# Nanobody substitutions against an Aspergillus oryzae FAD-binding domain-containing protein

The target is an FAD-binding domain-containing protein from Aspergillus oryzae.

Target sequence: MVAPATHDEVAKVFHNWSPPIRDLIAKFPEKLMKWGIFDMADHPAPTYASGRVAILGDAAHASTPFLGAGGAMGIEDALAMASAMQIVRDAETSAATIPAALQAFSAVRLERSQWLVQSSREMGAIFQCRDPSAGSDGNRWRVEAEQRTKKIWEFDVDGMVEQIRLEFEQRMAKAAHHLKEFMSCPAE

Starting nanobody, numbered sequentially along the chain: EVQLQASGGGLVQAGGSLRLSCAASGRTLRFFATAWFRQAPGKEREFVTAIAGSKGRTSYTDSVKGRFTISRDNAKNTVYLEMNSLKPEDTAVYYCATDKYPGGPPSDRESDYDYWGQGTQVTVSS

Predicted complex (target, then binder):
Amino acid sequence: MVAPATHDEVAKVFHNWSPPIRDLIAKFPEKLMKWGIFDMADHPAPTYASGRVAILGDAAHASTPFLGAGGAMGIEDALAMASAMQIVRDAETSAATIPAALQAFSAVRLERSQWLVQSSREMGAIFQCRDPSAGSDGNRWRVEAEQRTKKIWEFDVDGMVEQIRLEFEQRMAKAAHHLKEFMSCPAE
Amino acid sequence: EVQLQASGGGLVQAGGSLRLSCAASGRTLRFFATAWFRQAPGKEREFVTAIAGSKGRTSYTDSVKGRFTISRDNAKNTVYLEMNSLKPEDTAVYYCATDKYPGGPPSDRESDYDYWGQGTQVTVSS
């Protein structure tokens, strides 16, 4: 994902750019780092949990950096998982408790995190196709970035925690009902 | 499947009041931004107001501030629009819509809302 780069490598990439830009690049350090850009938009995980196992962060929803929110999404995942595990601590123990909590985590995190993966790829495409000569393309990039960033920034974390509790309770109620039907069906 | 049912429209005299309802099934509105948009005959649909999930932050277009109030009843899974001091310019079909993704802001952009109700007609006579 990260590899060393040199001043000459960067200068070669930008050799056709304007003199002010080339002057800026000339001020770069001799040793640099370059980043590989990868995402999971083509192969989204269908779920983040199975049984007693869950995935989170980049393992679940690696995104390109074009919205700068991959780390923040991982922090949100950590909060969601901590909330799910606190619910497990407080709940009556059964075979369904941990799987239900992890499924609640997955159900609540799936759509938002995969929206970020897709949204970040879209911002990358807009940025890379942008005509630097200005006009509507430059304005479009800024408007799109503001809208998407607002959706990231103005996220209701407390609502997420409450939603996880609701999802857990629904799944526990369903599991209890299914067990009662199975145990109470003597001979059909 | 998420379904929204907008209701409460009708004919009212200028200066009068109406209350619109947006009842949801297949989704708890508590966690999702919900908005009202309106479309007058021959005009583009425009933002009226929105309410965010959980904490219920609101946003209003300038022309309705002080006259319209958005609210949510989580027990009934319903968002309301109280319309007071109605003007003939408020005549439109009113649509409710909700965000697919939880925790979003009370956005004024149509593209931020994925599920839409059928709408309810409000007519304000002079």

Every structure here is computed, and every statement about binding comes from a prediction of the interface, not from a measurement.

## The CDR3 loop and the CDR1 contact patch

Round 1. In the starting design, the binder's P105 in CDR3 rests against target K150 and E154. What does P105->R do?

Result: The variant ranks worse, and the model cannot place it reliably on the target. Arginine could in principle pair with E154, but it also brings positive charge near K150 and gives up proline's rigidity. Either might unsettle the loop.

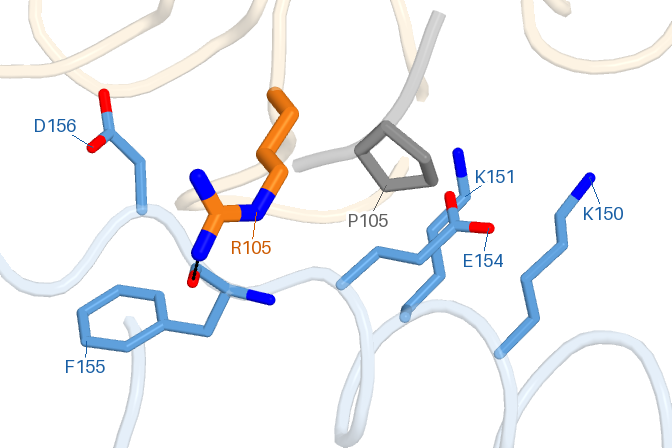
P105->R beside target K150, K151 and E154, with the old side chain in gray, the new one in orange and target residues in blue. Each close-up shows one of several predicted models, with close polar atoms joined by dashes; only those that persist from model to model count as bonds in the text.

Round 2. Earlier in the same loop, the binder's P102 lies against target Q163. How does P102->L fare?

Result: Predicted binding is weaker than for the starting design, with no dependable bound arrangement. Leucine offers more nonpolar surface but lacks the ring that restricts proline's backbone, so this position may matter mainly for the shape of CDR3.

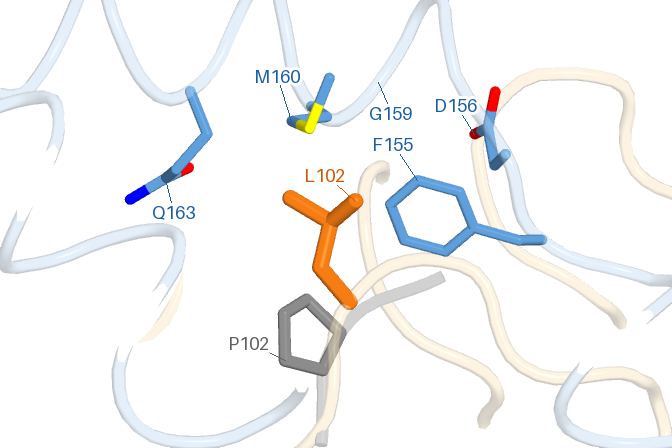
P102->L with target F155, M160 and Q163.

Round 3. The binder's F31, in CDR1, covers target G159, E162, Q163 and L166 along a helix. What follows from F31->A?

Result: This design underperforms in silico, and its position on the target becomes uncertain. Glycine's lack of a side chain leaves room on a helix for a flat ring to lie close. Alanine is probably too small to cover that patch.

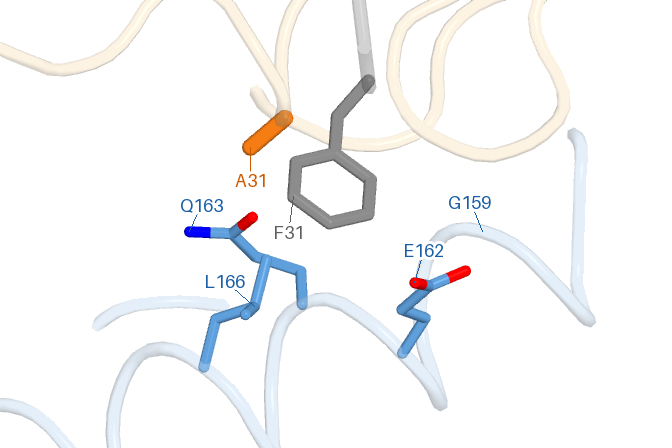
F31->A facing target G159, E162, Q163 and L166.

Round 4. In CDR3, the binder's D99 forms a salt bridge with target K151, and its G103 makes a backbone-to-backbone hydrogen bond with target D156. What happens with D99->F and G103->L together?

Result: The pair ranks worse and yields no trustworthy complex. Phenylalanine cannot supply a countercharge for K151, and leucine may crowd a spot where the two backbones meet. Neither substitution is tested alone, so the loss cannot be assigned to one of them.

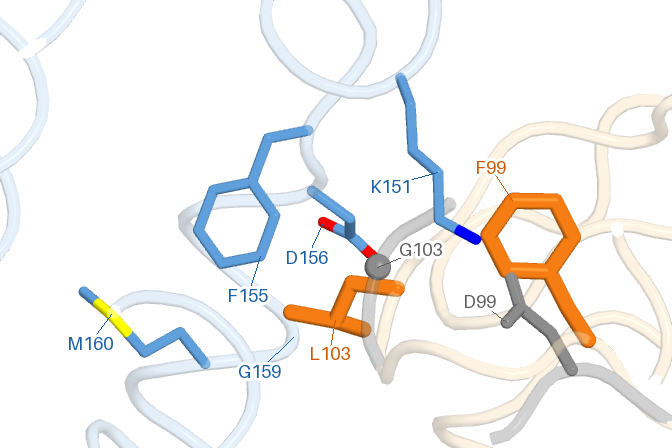
D99->F and G103->L, laid onto the earlier design's pose, near target K151, F155 and D156.

Round 5. The starting design remains the running best, with its P102 against target Q163. What about P102->Y?

Result: Predicted binding is weaker, and the docking is again unresolved. An aromatic ring with a hydroxyl fails to replace proline, just as leucine does. That fits a need for a compact, rigid residue here.

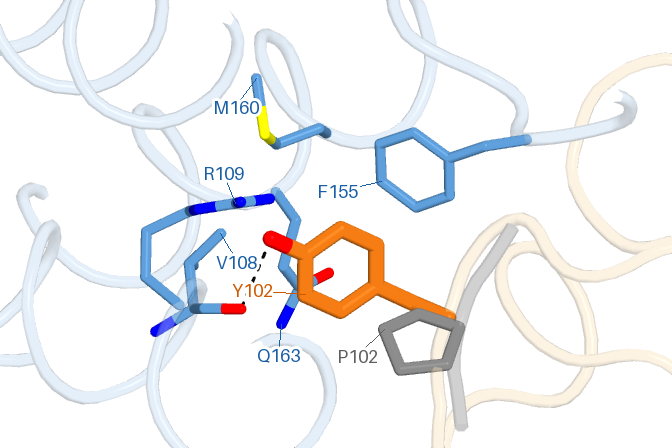
P102->Y among target V108, F155, M160 and Q163.

## Around target W115, E144 and D158

Round 6. The binder's Y101, in CDR3, leans on the target's helical residues E111 and W115. How does Y101->H compare?

Result: It ranks far better and becomes the running best. H101 keeps the contact with W115, hydrogen-bonds to target R112, and sits against R112, K151 and F155. The binder's K100 gains a salt bridge with target E111, although the binder's R109 now lies near the like-charged target R148. The likely reason for the gain is that a less bulky side chain settles further in among these residues than tyrosine can.

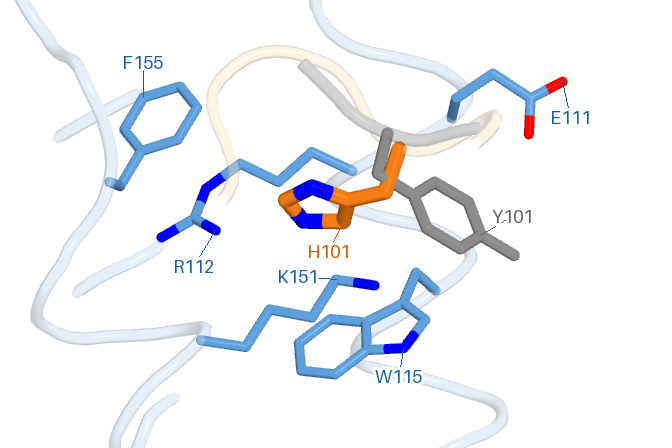
Y101->H with target E111, R112, W115, K151 and F155.

Round 7. With H101 carried forward, the binder's R109 in CDR3 forms a salt bridge with target E144, touches Q147 and sits close to R148. What is the effect of R109->Y?

Result: The variant ranks worse than the running best. Y109 still touches Q147 and removes the charge repulsion with R148, but the E144 salt bridge is gone.

Other contacts shift too. The binder's H101 leaves target R112, touches E111 and hydrogen-bonds to K151. The binder's S111 gains a hydrogen bond to target Q147, while its D112 loses a salt bridge with target K151. Arginine seems to help position the whole loop, which may outweigh its awkward proximity to R148.

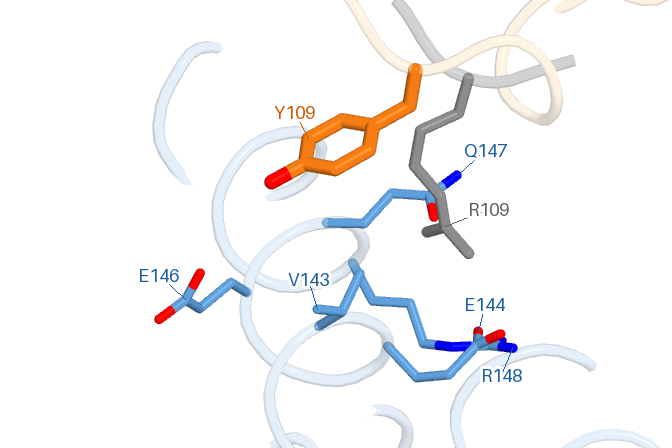
R109->Y near target E144, Q147 and R148.

Round 8. In CDR2, the binder's K55 lies against target D158 and forms a salt bridge with it. Where does K55->R leave the design?

Result: Predicted binding is far weaker, and no convincing placement emerges. The positive charge is preserved, so charge alone does not explain the fall. Arginine's longer reach and broad, flat end may not suit the space beside D158.

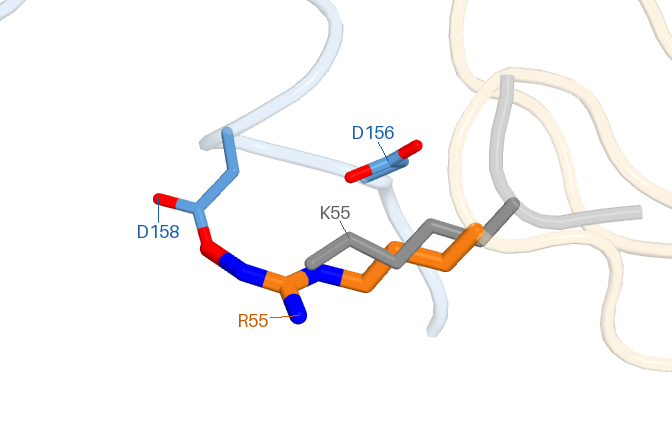
K55->R beside target D156 and D158.

## The Q163 helix and the CDR3 flank

Round 9. The binder's F32, in CDR1, only grazes target Q163. What does F32->Y change?

Result: The design outperforms the running best in silico, so Y32 is carried forward alongside H101. Y32 makes a hydrogen bond to Q163. Tyrosine keeps the ring and adds only a hydroxyl, which plausibly turns a marginal contact into a specific one with glutamine's amide.

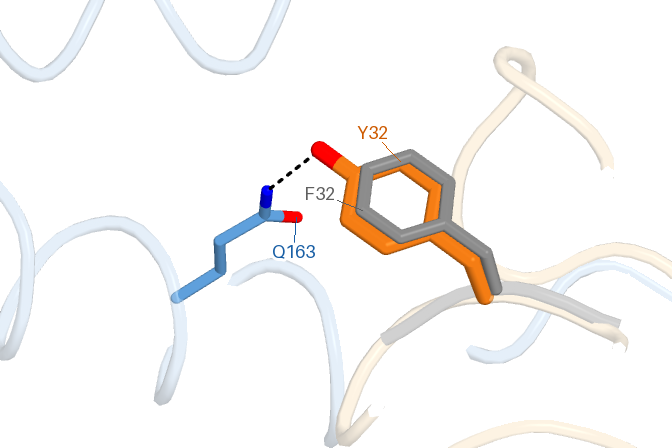
F32->Y next to target Q163.

Round 10. Next door, the binder's F31 now rests on target E162, Q163 and L166. How does F31->L do?

Result: It ranks far worse, without a reliable bound structure. Leucine is hydrophobic and much larger than alanine, yet both lose ground. The patch appears to favor the breadth and flatness of an aromatic ring over nonpolar character alone.

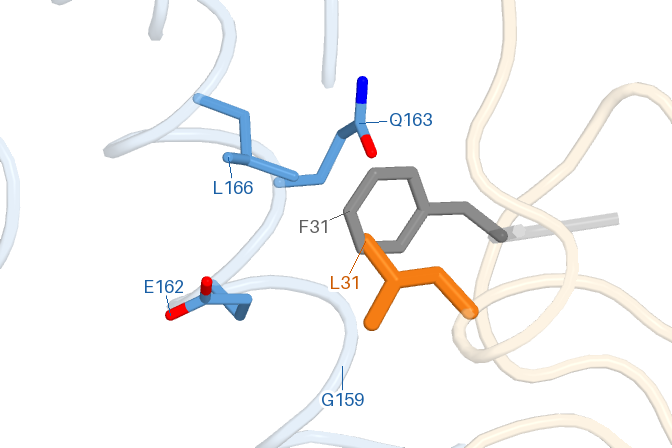
F31->L facing target G159, E162, Q163 and L166.

Round 11. The binder's P102 now only brushes target V108, E111, R112, F155 and Q163. The binder's R109 still pairs with target E144, touches Q147 and lies near R148. What comes of combining P102->V and R109->G?

Result: The combination underperforms by a wide margin in silico, and the model settles on no credible complex. Valine removes proline's backbone constraint, while glycine removes the side chain that reaches E144 and adds flexibility. Other substitutions at each position also rank worse, so either or both could be responsible.

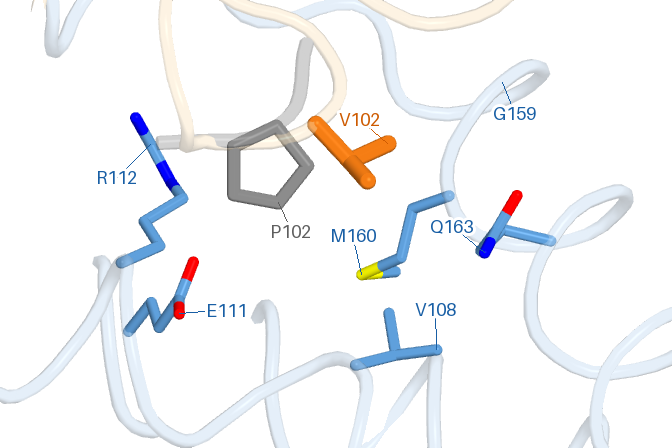
P102->V with target V108, E111, R112 and Q163.

Round 12. The running best retains R109, with its salt bridge to target E144, its contact with Q147 and its proximity to R148. What does R109->K do by itself?

Result: Predicted binding is far weaker, and the binder's placement is in doubt. Lysine keeps the charge, so arginine's reach or its flat, hydrogen-bonding end may be what counts. The contacts do not explain why uncharged tyrosine retains a defined pose here while lysine does not.

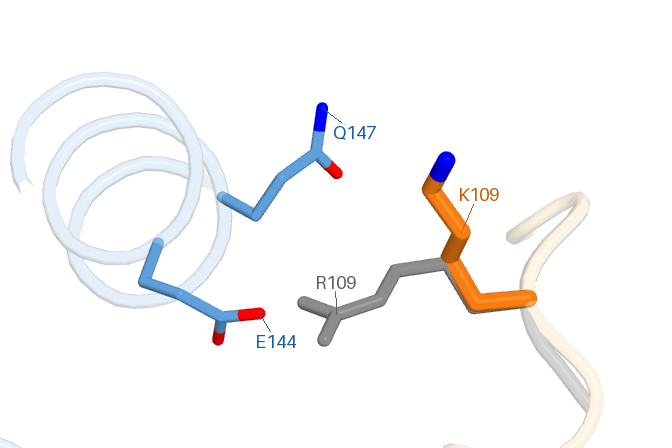
R109->K, laid onto the earlier design's pose, beside target E144 and Q147.

## CDR2 and the site beside target K151

Round 13. The binder's G56, in CDR2, has no consistent contact with the target. Its H101 hydrogen-bonds to target R112 and nestles against R112, W115 and K151. How do G56->A and H101->M fare together?

Result: The pair ranks better and becomes the running best, keeping Y32. M101 touches the same target residues without the hydrogen bond, and A56 makes no lasting contact. Elsewhere, the binder's F31 regains target G159, its S54 gains a backbone hydrogen bond to target D156, and its D112 now rests against target K151.

Flexible methionine may fit well between tryptophan's ring and the nonpolar stems of arginine and lysine, while alanine may steady CDR2. Neither substitution is isolated, so neither can take the credit. The hydrogen bond to R112 does appear dispensable in this combination.

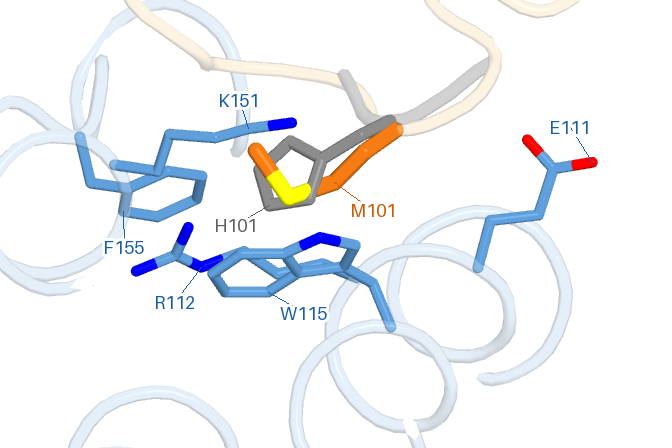
H101->M with target R112, W115 and K151.

Round 14. The binder's M101 sits against target R112, W115 and K151. Its R109 pairs with target E144 and touches Q147, close to R148. What happens with M101->Y and R109->Y?

Result: This design underperforms the running best in silico. Y101 touches target E111, W115 and K151 but not R112, and Y109 keeps only Q147. The binder's S111 and D112 gain hydrogen bonds to target Q147, but D112 loses both its close contact and its salt bridge with target K151.

That salt bridge also disappears with R109->Y alone in round 7, suggesting a similar shift of the loop. Tyrosine at 101 may add to the cost, but this round cannot separate the two.

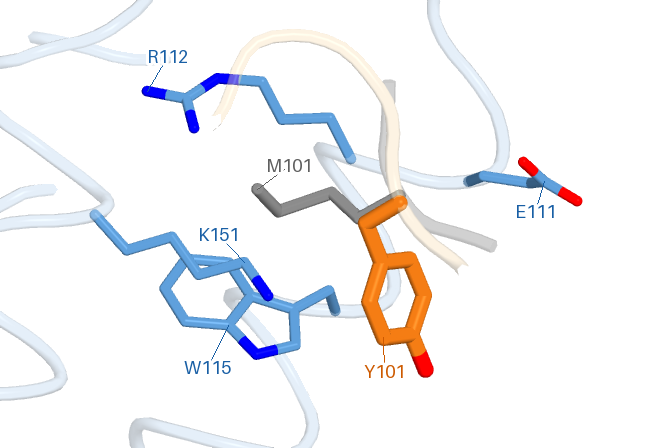
M101->Y with target E111, R112, W115 and K151.

Round 15. The binder's R57, in CDR2, forms a salt bridge with E154 in a target loop. What is the outcome of R57->G?

Result: The variant ranks far worse. G57 has no persistent contact with the target. The binder's S54 also loses its backbone hydrogen bond to target D156, and its F31 loses contact with target G159. The salt bridge probably anchors CDR2 and helps seat its neighbors, though glycine's flexibility could contribute to the loss as well.

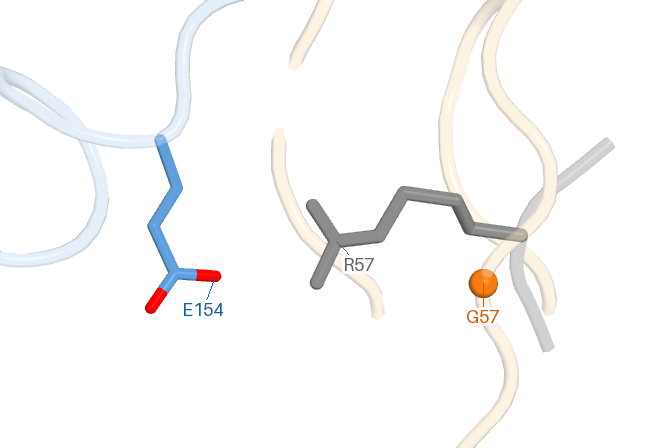
R57->G beside target E154.

## What this target wants from a binder

The best design overall comes from round 13. It differs from the start by F32->Y, G56->A and Y101->M, ranks far better than the start, and has a confidently predicted interface.

Final sequence: EVQLQASGGGLVQAGGSLRLSCAASGRTLRFYATAWFRQAPGKEREFVTAIAGSKARTSYTDSVKGRFTISRDNAKNTVYLEMNSLKPEDTAVYYCATDKMPGGPPSDRESDYDYWGQGTQVTVSS

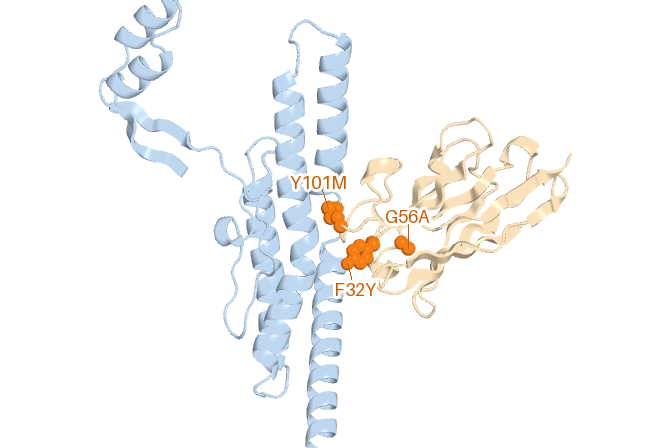
The whole final complex, with the target in pale blue, the binder in pale orange and the side chains that differ from the start as orange spheres.

The predictions favor a binder that meets the target's charges with the right shape as well as the opposite sign. The binder's K55 pairs with target D158, R57 with E154, and R109 with E144, and every substitution tried at those positions ranks worse. The best design also pairs the binder's R30 with target E162, and its D99 and D112 with target K151, though none of these is tested on its own.

On the helix carrying target Q163 and L166, the predictions favor phenylalanine at binder position 31 and a hydrogen-bonding tyrosine at 32. Beside target R112, W115 and K151, they favor a side chain slimmer than tyrosine at binder position 101: histidine, or methionine when accompanied by A56. They also favor keeping the binder's P102, G103 and P105, which probably shape CDR3 and bring the G103 backbone to target D156.

By these predictions, the things to avoid are replacing the CDR3 prolines, shrinking the binder's F31, giving up the salt bridges, and treating lysine and arginine as interchangeable.